Engineer: The target is TFB5, a subunit of the general transcription and DNA repair factor IIH, from Dikarya: MPKAQKGALLQCDPPQMAMVRKIDRESGHAYILEEIDDRTCLVKENKVEEIKAKVKELMDAAMGMDEDDNDDKDSDLD

The starting nanobody, numbered sequentially along its chain, is: QVQLVESGGGSVQAGGSLRLSCVASGDISSITAMGWFRQAPGKEREGVAALTTGRGVTYYADSVKGRFTVSLDNAKNTVYLQMNSLKPEDTALYYCAALASTFGVLIYPEDYDYWGQGTQVTVSA

A model of the two together, with the target as the first chain:
């Protein structure tokens, strides 16, 4: 199972890794191919832009004001 | 600050081999990944190969898989790119880059913090 050939390696610190894991879990594991260590994970190449944007949203919210843990429920995705 | 110095470029016939070196100096303890990028005339800079400095996880662009090998010598703070079975389309200016940000993607040149000056690789048919 080639780790480096099917995805993009994402470097992040432990708080960002927790955000990545949360996003992946809530999506039904749509993003992460493999967690390498506490600062590195392999994400699906076609999902990289999406998870970067979602992590940035969570980081921005944490720096300004905490959002509800229900923030991504039933949002209009259409 | 981190400084990166590439070497090993040159001219070679198709099918030949070259080995690029990149020596890192300065505050290198902050580096979490190192990569090789290339830019051919009129094209955007693209990722070629990269590895993490911790566990040594590697990435290769599809166009170089099986031909190029990236490696790291921690004792010398040097990352290498062994390029075999070179093709004319590999002709480019090759850059060494280092990622020190807490959040970045190894194939995205815009995520890398430090860059070398580049070393030219020219492959004639």
């Amino acid at each position: 199972m080639p780790k480096a050939q099917k995805g993009a390696l994402l470097q992040c610190d432990p708080p960002q890794m927790a955000m990545v894991r949360k996003i992946d879990r809530e999506s039904g594991h749509a993003y992460i191919l493999e967690e390498i260590d506490d600062r590195t994970c392999l994400v699906k190449e076609n999902k990289v832009e999406e998870i970067k944007a979602k992590v940035k949203e969570l980081m921005d919210a944490a720096m300004g004001m905490d959002e509800d843990d229900n923030d991504d429920k039933d949002s209009d995705l259409d | 600050q981190v400084q990166l110095v590439e070497s090993g470029g040159g001219s070679v016939q198709a099918g030949g081999s070259l080995r690029l070196s990149c020596v890192a100096s300065g505050d290198i303890s902050s580096i979490t990944a190192m990569g090789w990028f290339r830019q051919a005339p009129g094209k955007e800079r693209e990722g070629v190969a990269a590895l993490t400095t911790g566990r040594g996880v590697t990435y290769y662009a599809d166009s170089v898989k099986g031909r190029f090998t990236v490696s790291l010598d921690n004792a010398k703070n040097t990352v290498y790119l062994q390029m075999n079975s070179l093709k004319p389309e590999d002709t480019a200016l090759y850059y060494c880059a280092a990622l020190a940000s807490t959040f970045g993607v190894l194939i995205y040149p815009e995520d890398y913090d430090y860059w070398g000056q580049g070393t030219q690789v020219t492959v004639s048919a």

Analyst: Every structure and outcome here is a model prediction, not an experimental result.

Engineer: R55 in CDR2 hydrogen-bonds to the target's I36 backbone and rests against D37. After R55→S, does the nanobody bind more or less avidly?

Analyst: Neither; predicted binding looks unchanged. Serine hydrogen-bonds to target D37 instead, perhaps offsetting the lost contacts.

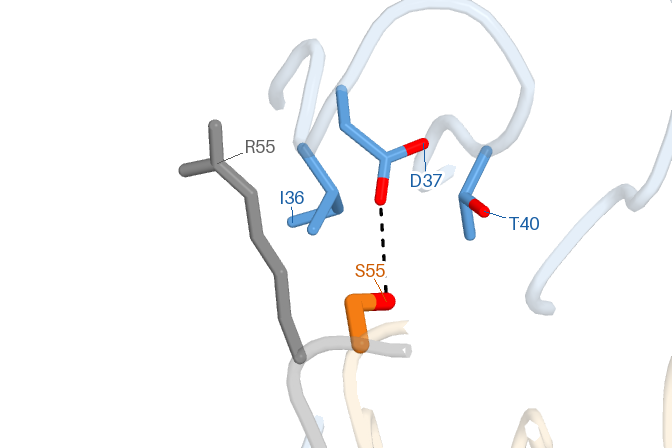
R55→S near target I36, D37 and T40, with the old side chain gray, the new one orange and target residues blue. Here and below, any dashes link polar atoms that lie close in one sampled model; the text follows the consensus of the predictions, so the two can differ.

Engineer: T102 in CDR3 lies against target D13, pairing backbone to backbone. True or false: T102→S strengthens binding.

Analyst: False; computed binding is essentially unchanged. Serine keeps the backbone bond and hydrogen-bonds to target Q16, so threonine's methyl seems dispensable.

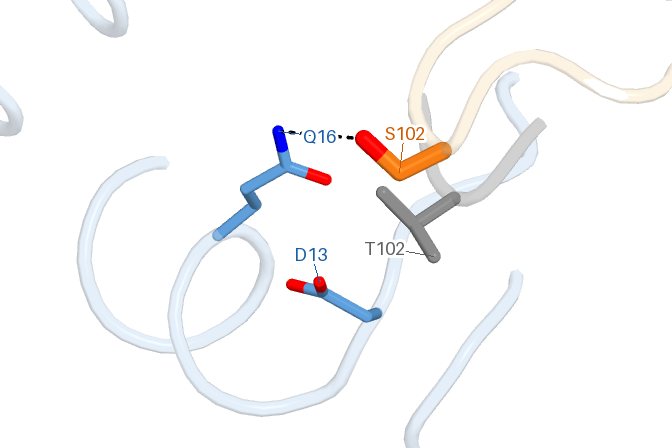
T102→S near target D13 and Q16.

Engineer: Is R55→Y with T102→D favourable, at those same sites by target I36, D37 and D13?

Analyst: Neutral, in the prediction. Y55 meets target D37 and hydrogen-bonds to D38. D102 keeps its backbone bond but brings negative charge beside target D13, and binder V105 loses target V48. Gains and costs may cancel.

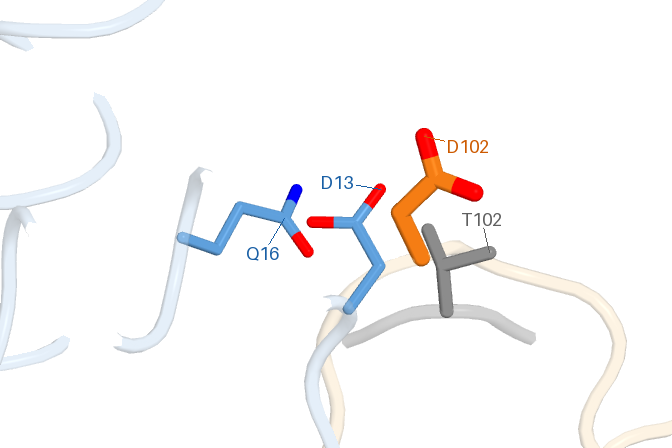
T102→D near target D13 and Q16.

Engineer: In CDR3, L106 touches target L9 and pairs with its backbone, while Y108 contacts V48 and hydrogen-bonds to E49. Is binding preserved, improved or reduced following L106→R and Y108→E?

Analyst: Reduced, the model predicts, with no reliable pose. Charges may suit these hydrophobic contacts poorly, and target E49 could repel the glutamate.

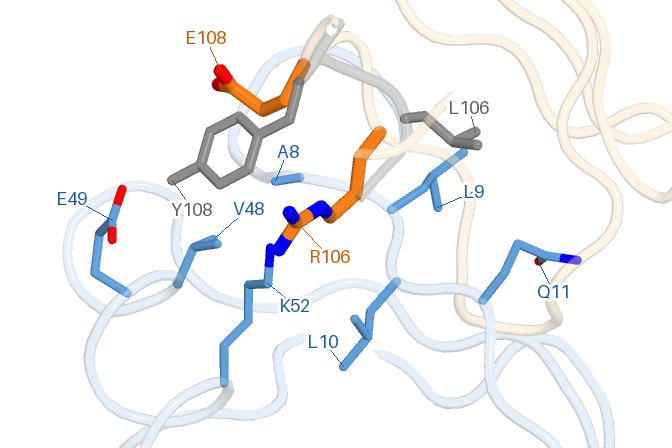
L106→R and Y108→E laid onto the lead's pose, near target L9, V48 and E49.

Engineer: G104 pairs with the backbone of target Q11, as L106 does with L9. G104→S plus L106→D: keep or toss?

Analyst: Toss; predicted binding worsens and the placement becomes uncertain. Serine may crowd the pairing, or aspartate may sit badly against target L9.

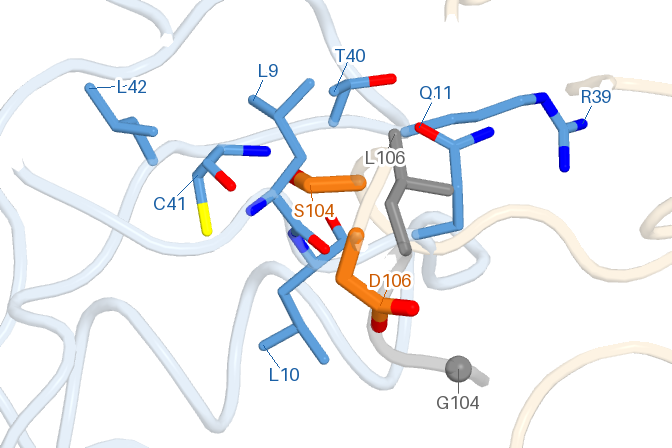
G104→S and L106→D laid onto the lead's pose, near target L9, L10 and Q11.

Engineer: R55 sits by target I36 and D37, and L99 in CDR3 leans on Q11. With R55→Y and L99→M, would binding get stronger?

Analyst: Yes, much stronger in the prediction, making this the current lead. Y55 lies against target D37 and R39 and hydrogen-bonds to D38, while M99 only grazes Q11. Tyrosine's ring and hydroxyl plausibly suit that polar patch, but it brought no gain alongside T102→D, so neither change earns sole credit.

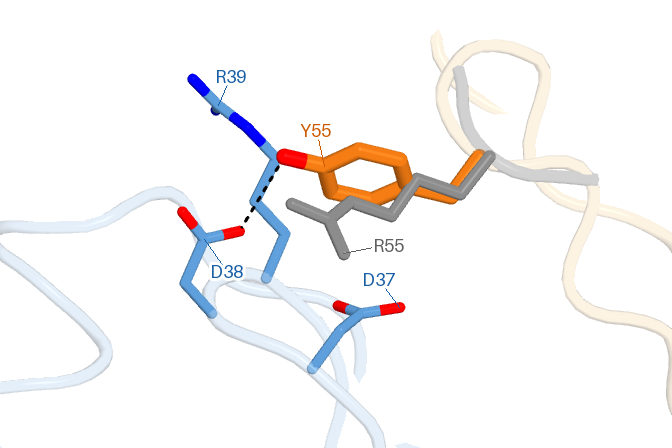
R55→Y near target D37, D38 and R39, with the earlier binder laid onto the mutant's pose.

Engineer: In that lead, V57 in CDR2 nestles against target L9, I36 and T40, and G104 pairs with Q11. After V57→A and G104→A, is binding more or less avid?

Analyst: Far less avid, the model suggests, and no dependable pose emerges. Shrinking valine may leave a gap, or position 104 may lack room for any side chain.

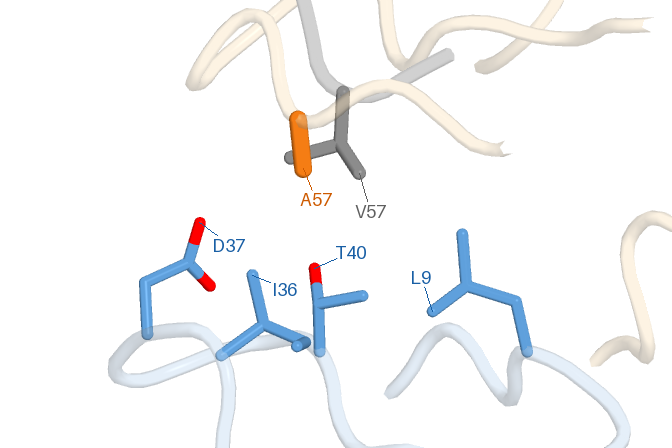
V57→A near target L9, I36 and T40.

Engineer: Y59 in CDR2 hydrogen-bonds to the target's G7 backbone and touches L9 and L42; L106 also meets L9. True or false: Y59→L with L106→F strengthens binding.

Analyst: False; predicted binding weakens. L59 retains only target L9. F106 keeps its contacts and reaches target Q11, but binder V57 loses I36. The bulkier ring may unsettle this shared patch, though Y59→L could also be responsible.

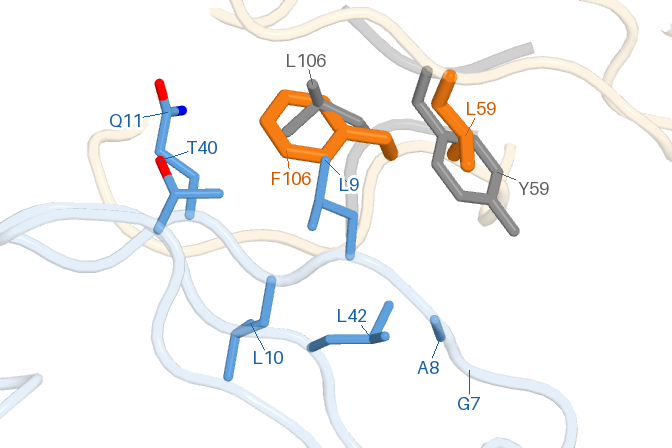
L106→F and Y59→L near target G7, L9, Q11 and L42.

Engineer: T32 in CDR1 hydrogen-bonds to target Q11, while I107 in CDR3 has no lasting target contact. Is T32→N with I107→G favourable?

Analyst: Yes, it is predicted to be, and this becomes the current lead. N32 bonds to target Q11 through backbone, and G107 makes no stable contact. Binder Y59 loses target G7 and L9, and T102 loses a backbone bond to C12. The contacts don't explain the gain.

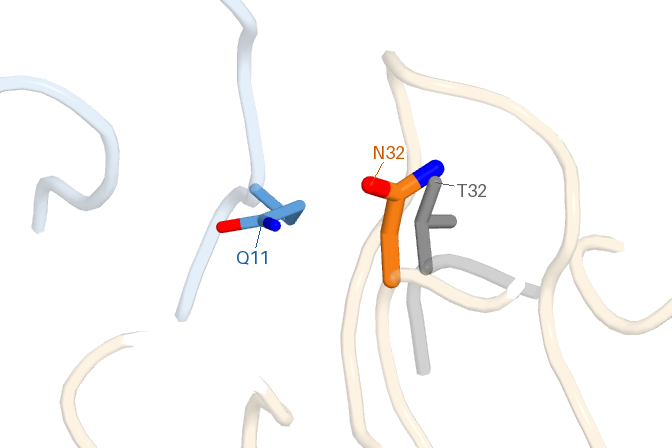
T32→N near target Q11.

Engineer: T58 in CDR2 just brushes target L9. Is binding preserved, improved or reduced following T58→I?

Analyst: Preserved, as modelled, so the lead stands. Isoleucine is equally peripheral, probably leaving its extra hydrophobic surface unused, although binder T102 regains its bond to target C12.

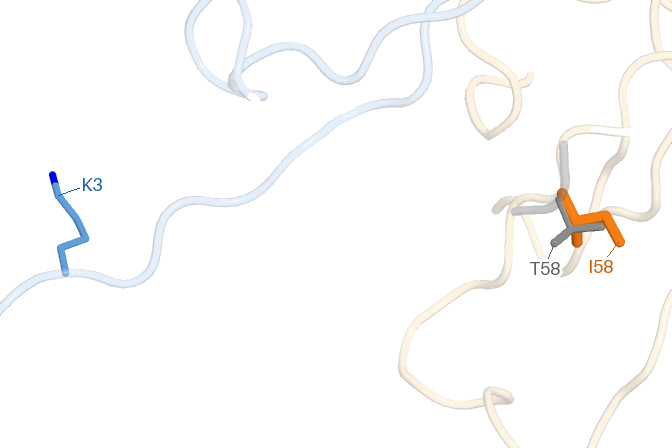
T58→I near target K3.

Engineer: Besides T58's light touch on target L9, D111 in CDR3 forms a salt bridge with K52. T58→S plus D111→K: keep or toss?

Analyst: Toss; predicted binding falls sharply, with no trustworthy pose. Lysine facing target K52 would turn attraction into repulsion, the likelier cause, though the changes aren't separated.

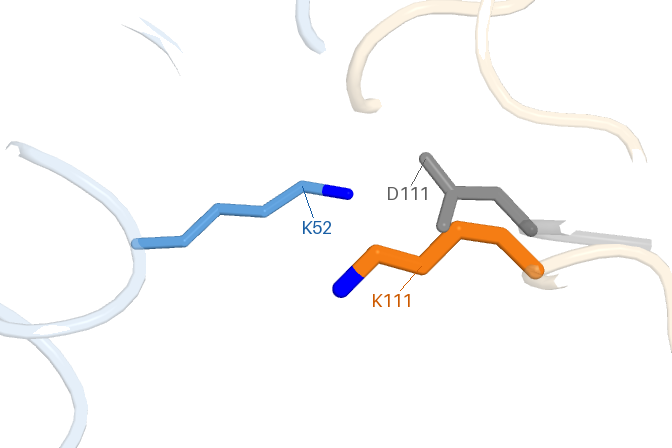
D111→K laid onto the lead's pose, near target K52.

Engineer: V57 still contacts target L9, I36 and T40. With V57→Y alone, would binding get stronger?

Analyst: No, it is expected to weaken greatly. Tyrosine keeps target I36 and hydrogen-bonds to D37 but loses L9 and T40, while binder Y55 loses its bond to D38. The ring seems too large for this site.

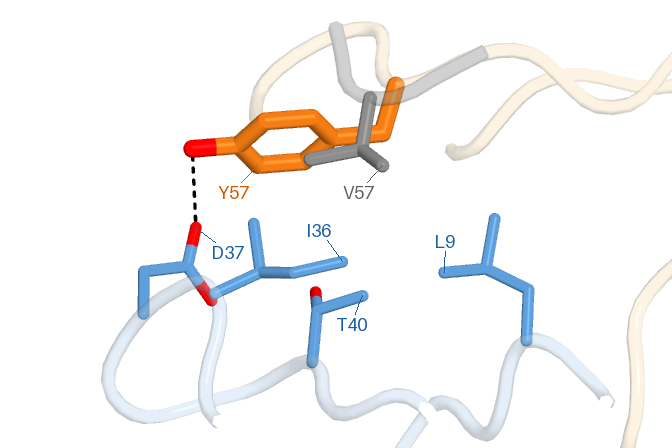
V57→Y near target L9, I36, D37 and T40.

Engineer: F103 in CDR3 sits among target L10, C12, Q16, K52 and V55. After F103→I, is binding more or less avid?

Analyst: More avid, by prediction, so this is now the current lead. Isoleucine keeps those contacts except Q16. Binder Y55 gains contact with target R39, M99 settles against Q11, and S101 makes a backbone hydrogen bond to Q11. A smaller, branched side chain may seat the loop better in this largely hydrophobic pocket.

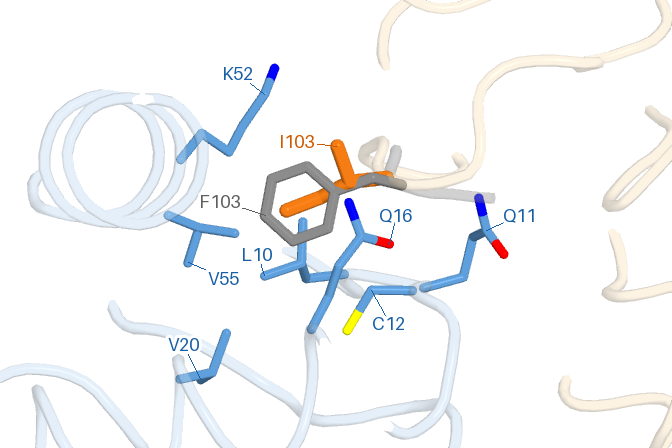
F103→I near target L10, C12, Q16, K52 and V55.

Engineer: T102 now hydrogen-bonds to target Q16 as well as pairing with D13, and V57 touches L9, I36 and T40. True or false: V57→Y with T102→G strengthens binding.

Analyst: False; computed binding is far weaker. Y57 touches target L9 and I36 but again loses T40. G102 merely skims the target, and the bonds from binder Y55 to target D38 and binder S101 to target Q11 disappear. V57→Y was damaging alone, so glycine's share is unclear.

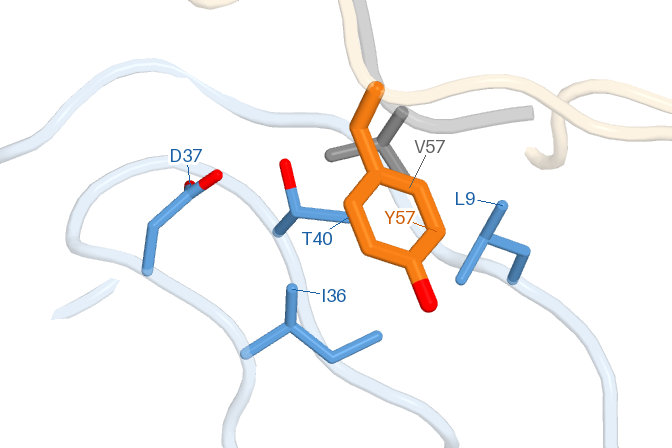
V57→Y near target L9, I36, D37 and T40.

Engineer: L106 pairs with target L9 and lies against L9 and Q11, while Y108 touches V48. Is L106→Y with Y108→L favourable?

Analyst: No, the prediction is strongly unfavourable, and the pose is unresolved. Tyrosine may crowd target L9, or leucine may cover V48 poorly.

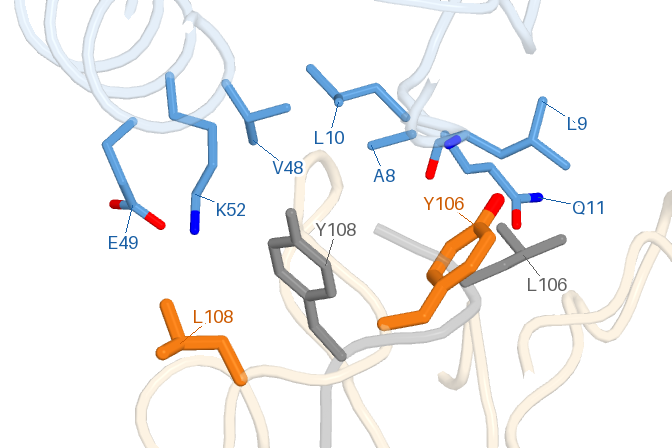
L106→Y and Y108→L near target L9, Q11 and V48.

Engineer: M34 in CDR1 and A100 in CDR3 make no consistent target contact. Is binding preserved, improved or reduced following M34→V and A100→G?

Analyst: Preserved, the model predicts, so the lead is retained. Neither replacement engages the target, which probably explains the tolerance.

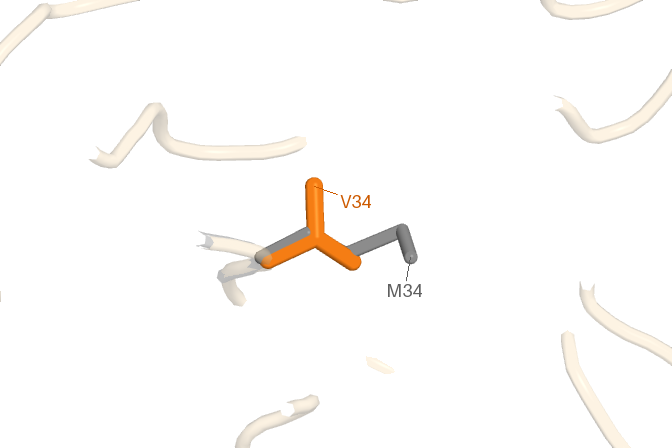
M34→V, with no target residue close enough to be drawn.

Engineer: Which design is best overall?

Analyst: The one carrying T32→N, R55→Y, L99→M, F103→I and I107→G. It has a confidently modelled interface and is predicted to bind far better than the start: QVQLVESGGGSVQAGGSLRLSCVASGDISSINAMGWFRQAPGKEREGVAALTTGYGVTYYADSVKGRFTVSLDNAKNTVYLQMNSLKPEDTALYYCAAMASTIGVLGYPEDYDYWGQGTQVTVSA

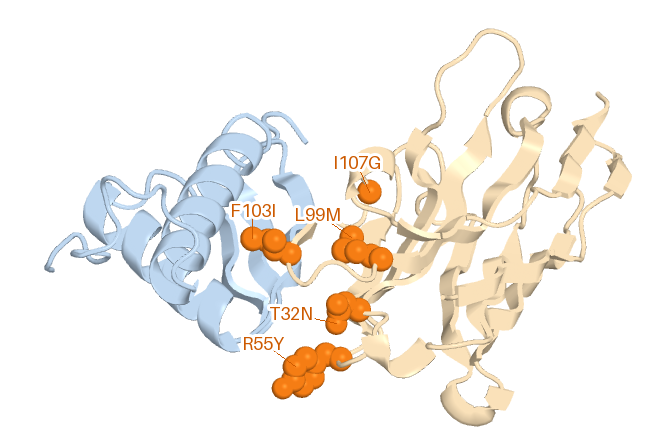
The final complex, with the target pale blue, the binder pale orange and side chains that differ from the start as orange spheres.

Engineer: What does this target want from a binder?

Analyst: The predictions favour a CDR3 that pairs its backbone with target L9, Q11 and D13 through L106, G104 and T102. Position 102 accepts serine, but every mutant replacing G104 or L106 fared worse, always alongside another change. Isoleucine is preferred to phenylalanine at 103, against target L10, C12, K52 and V55. Binder V105 and Y108 cover target V48, and acidic D111 complements target K52.

In CDR2, they favour compact, hydrophobic V57 against target L9, I36 and T40, with Y55 along target D37 to R39, a tyrosine that came in together with M99. The clearest thing to avoid is a bulky ring at 57. On evidence from paired changes, they also disfavour a side chain at 104, charged or aromatic residues at 106, replacing Y108, and positive charge at 111.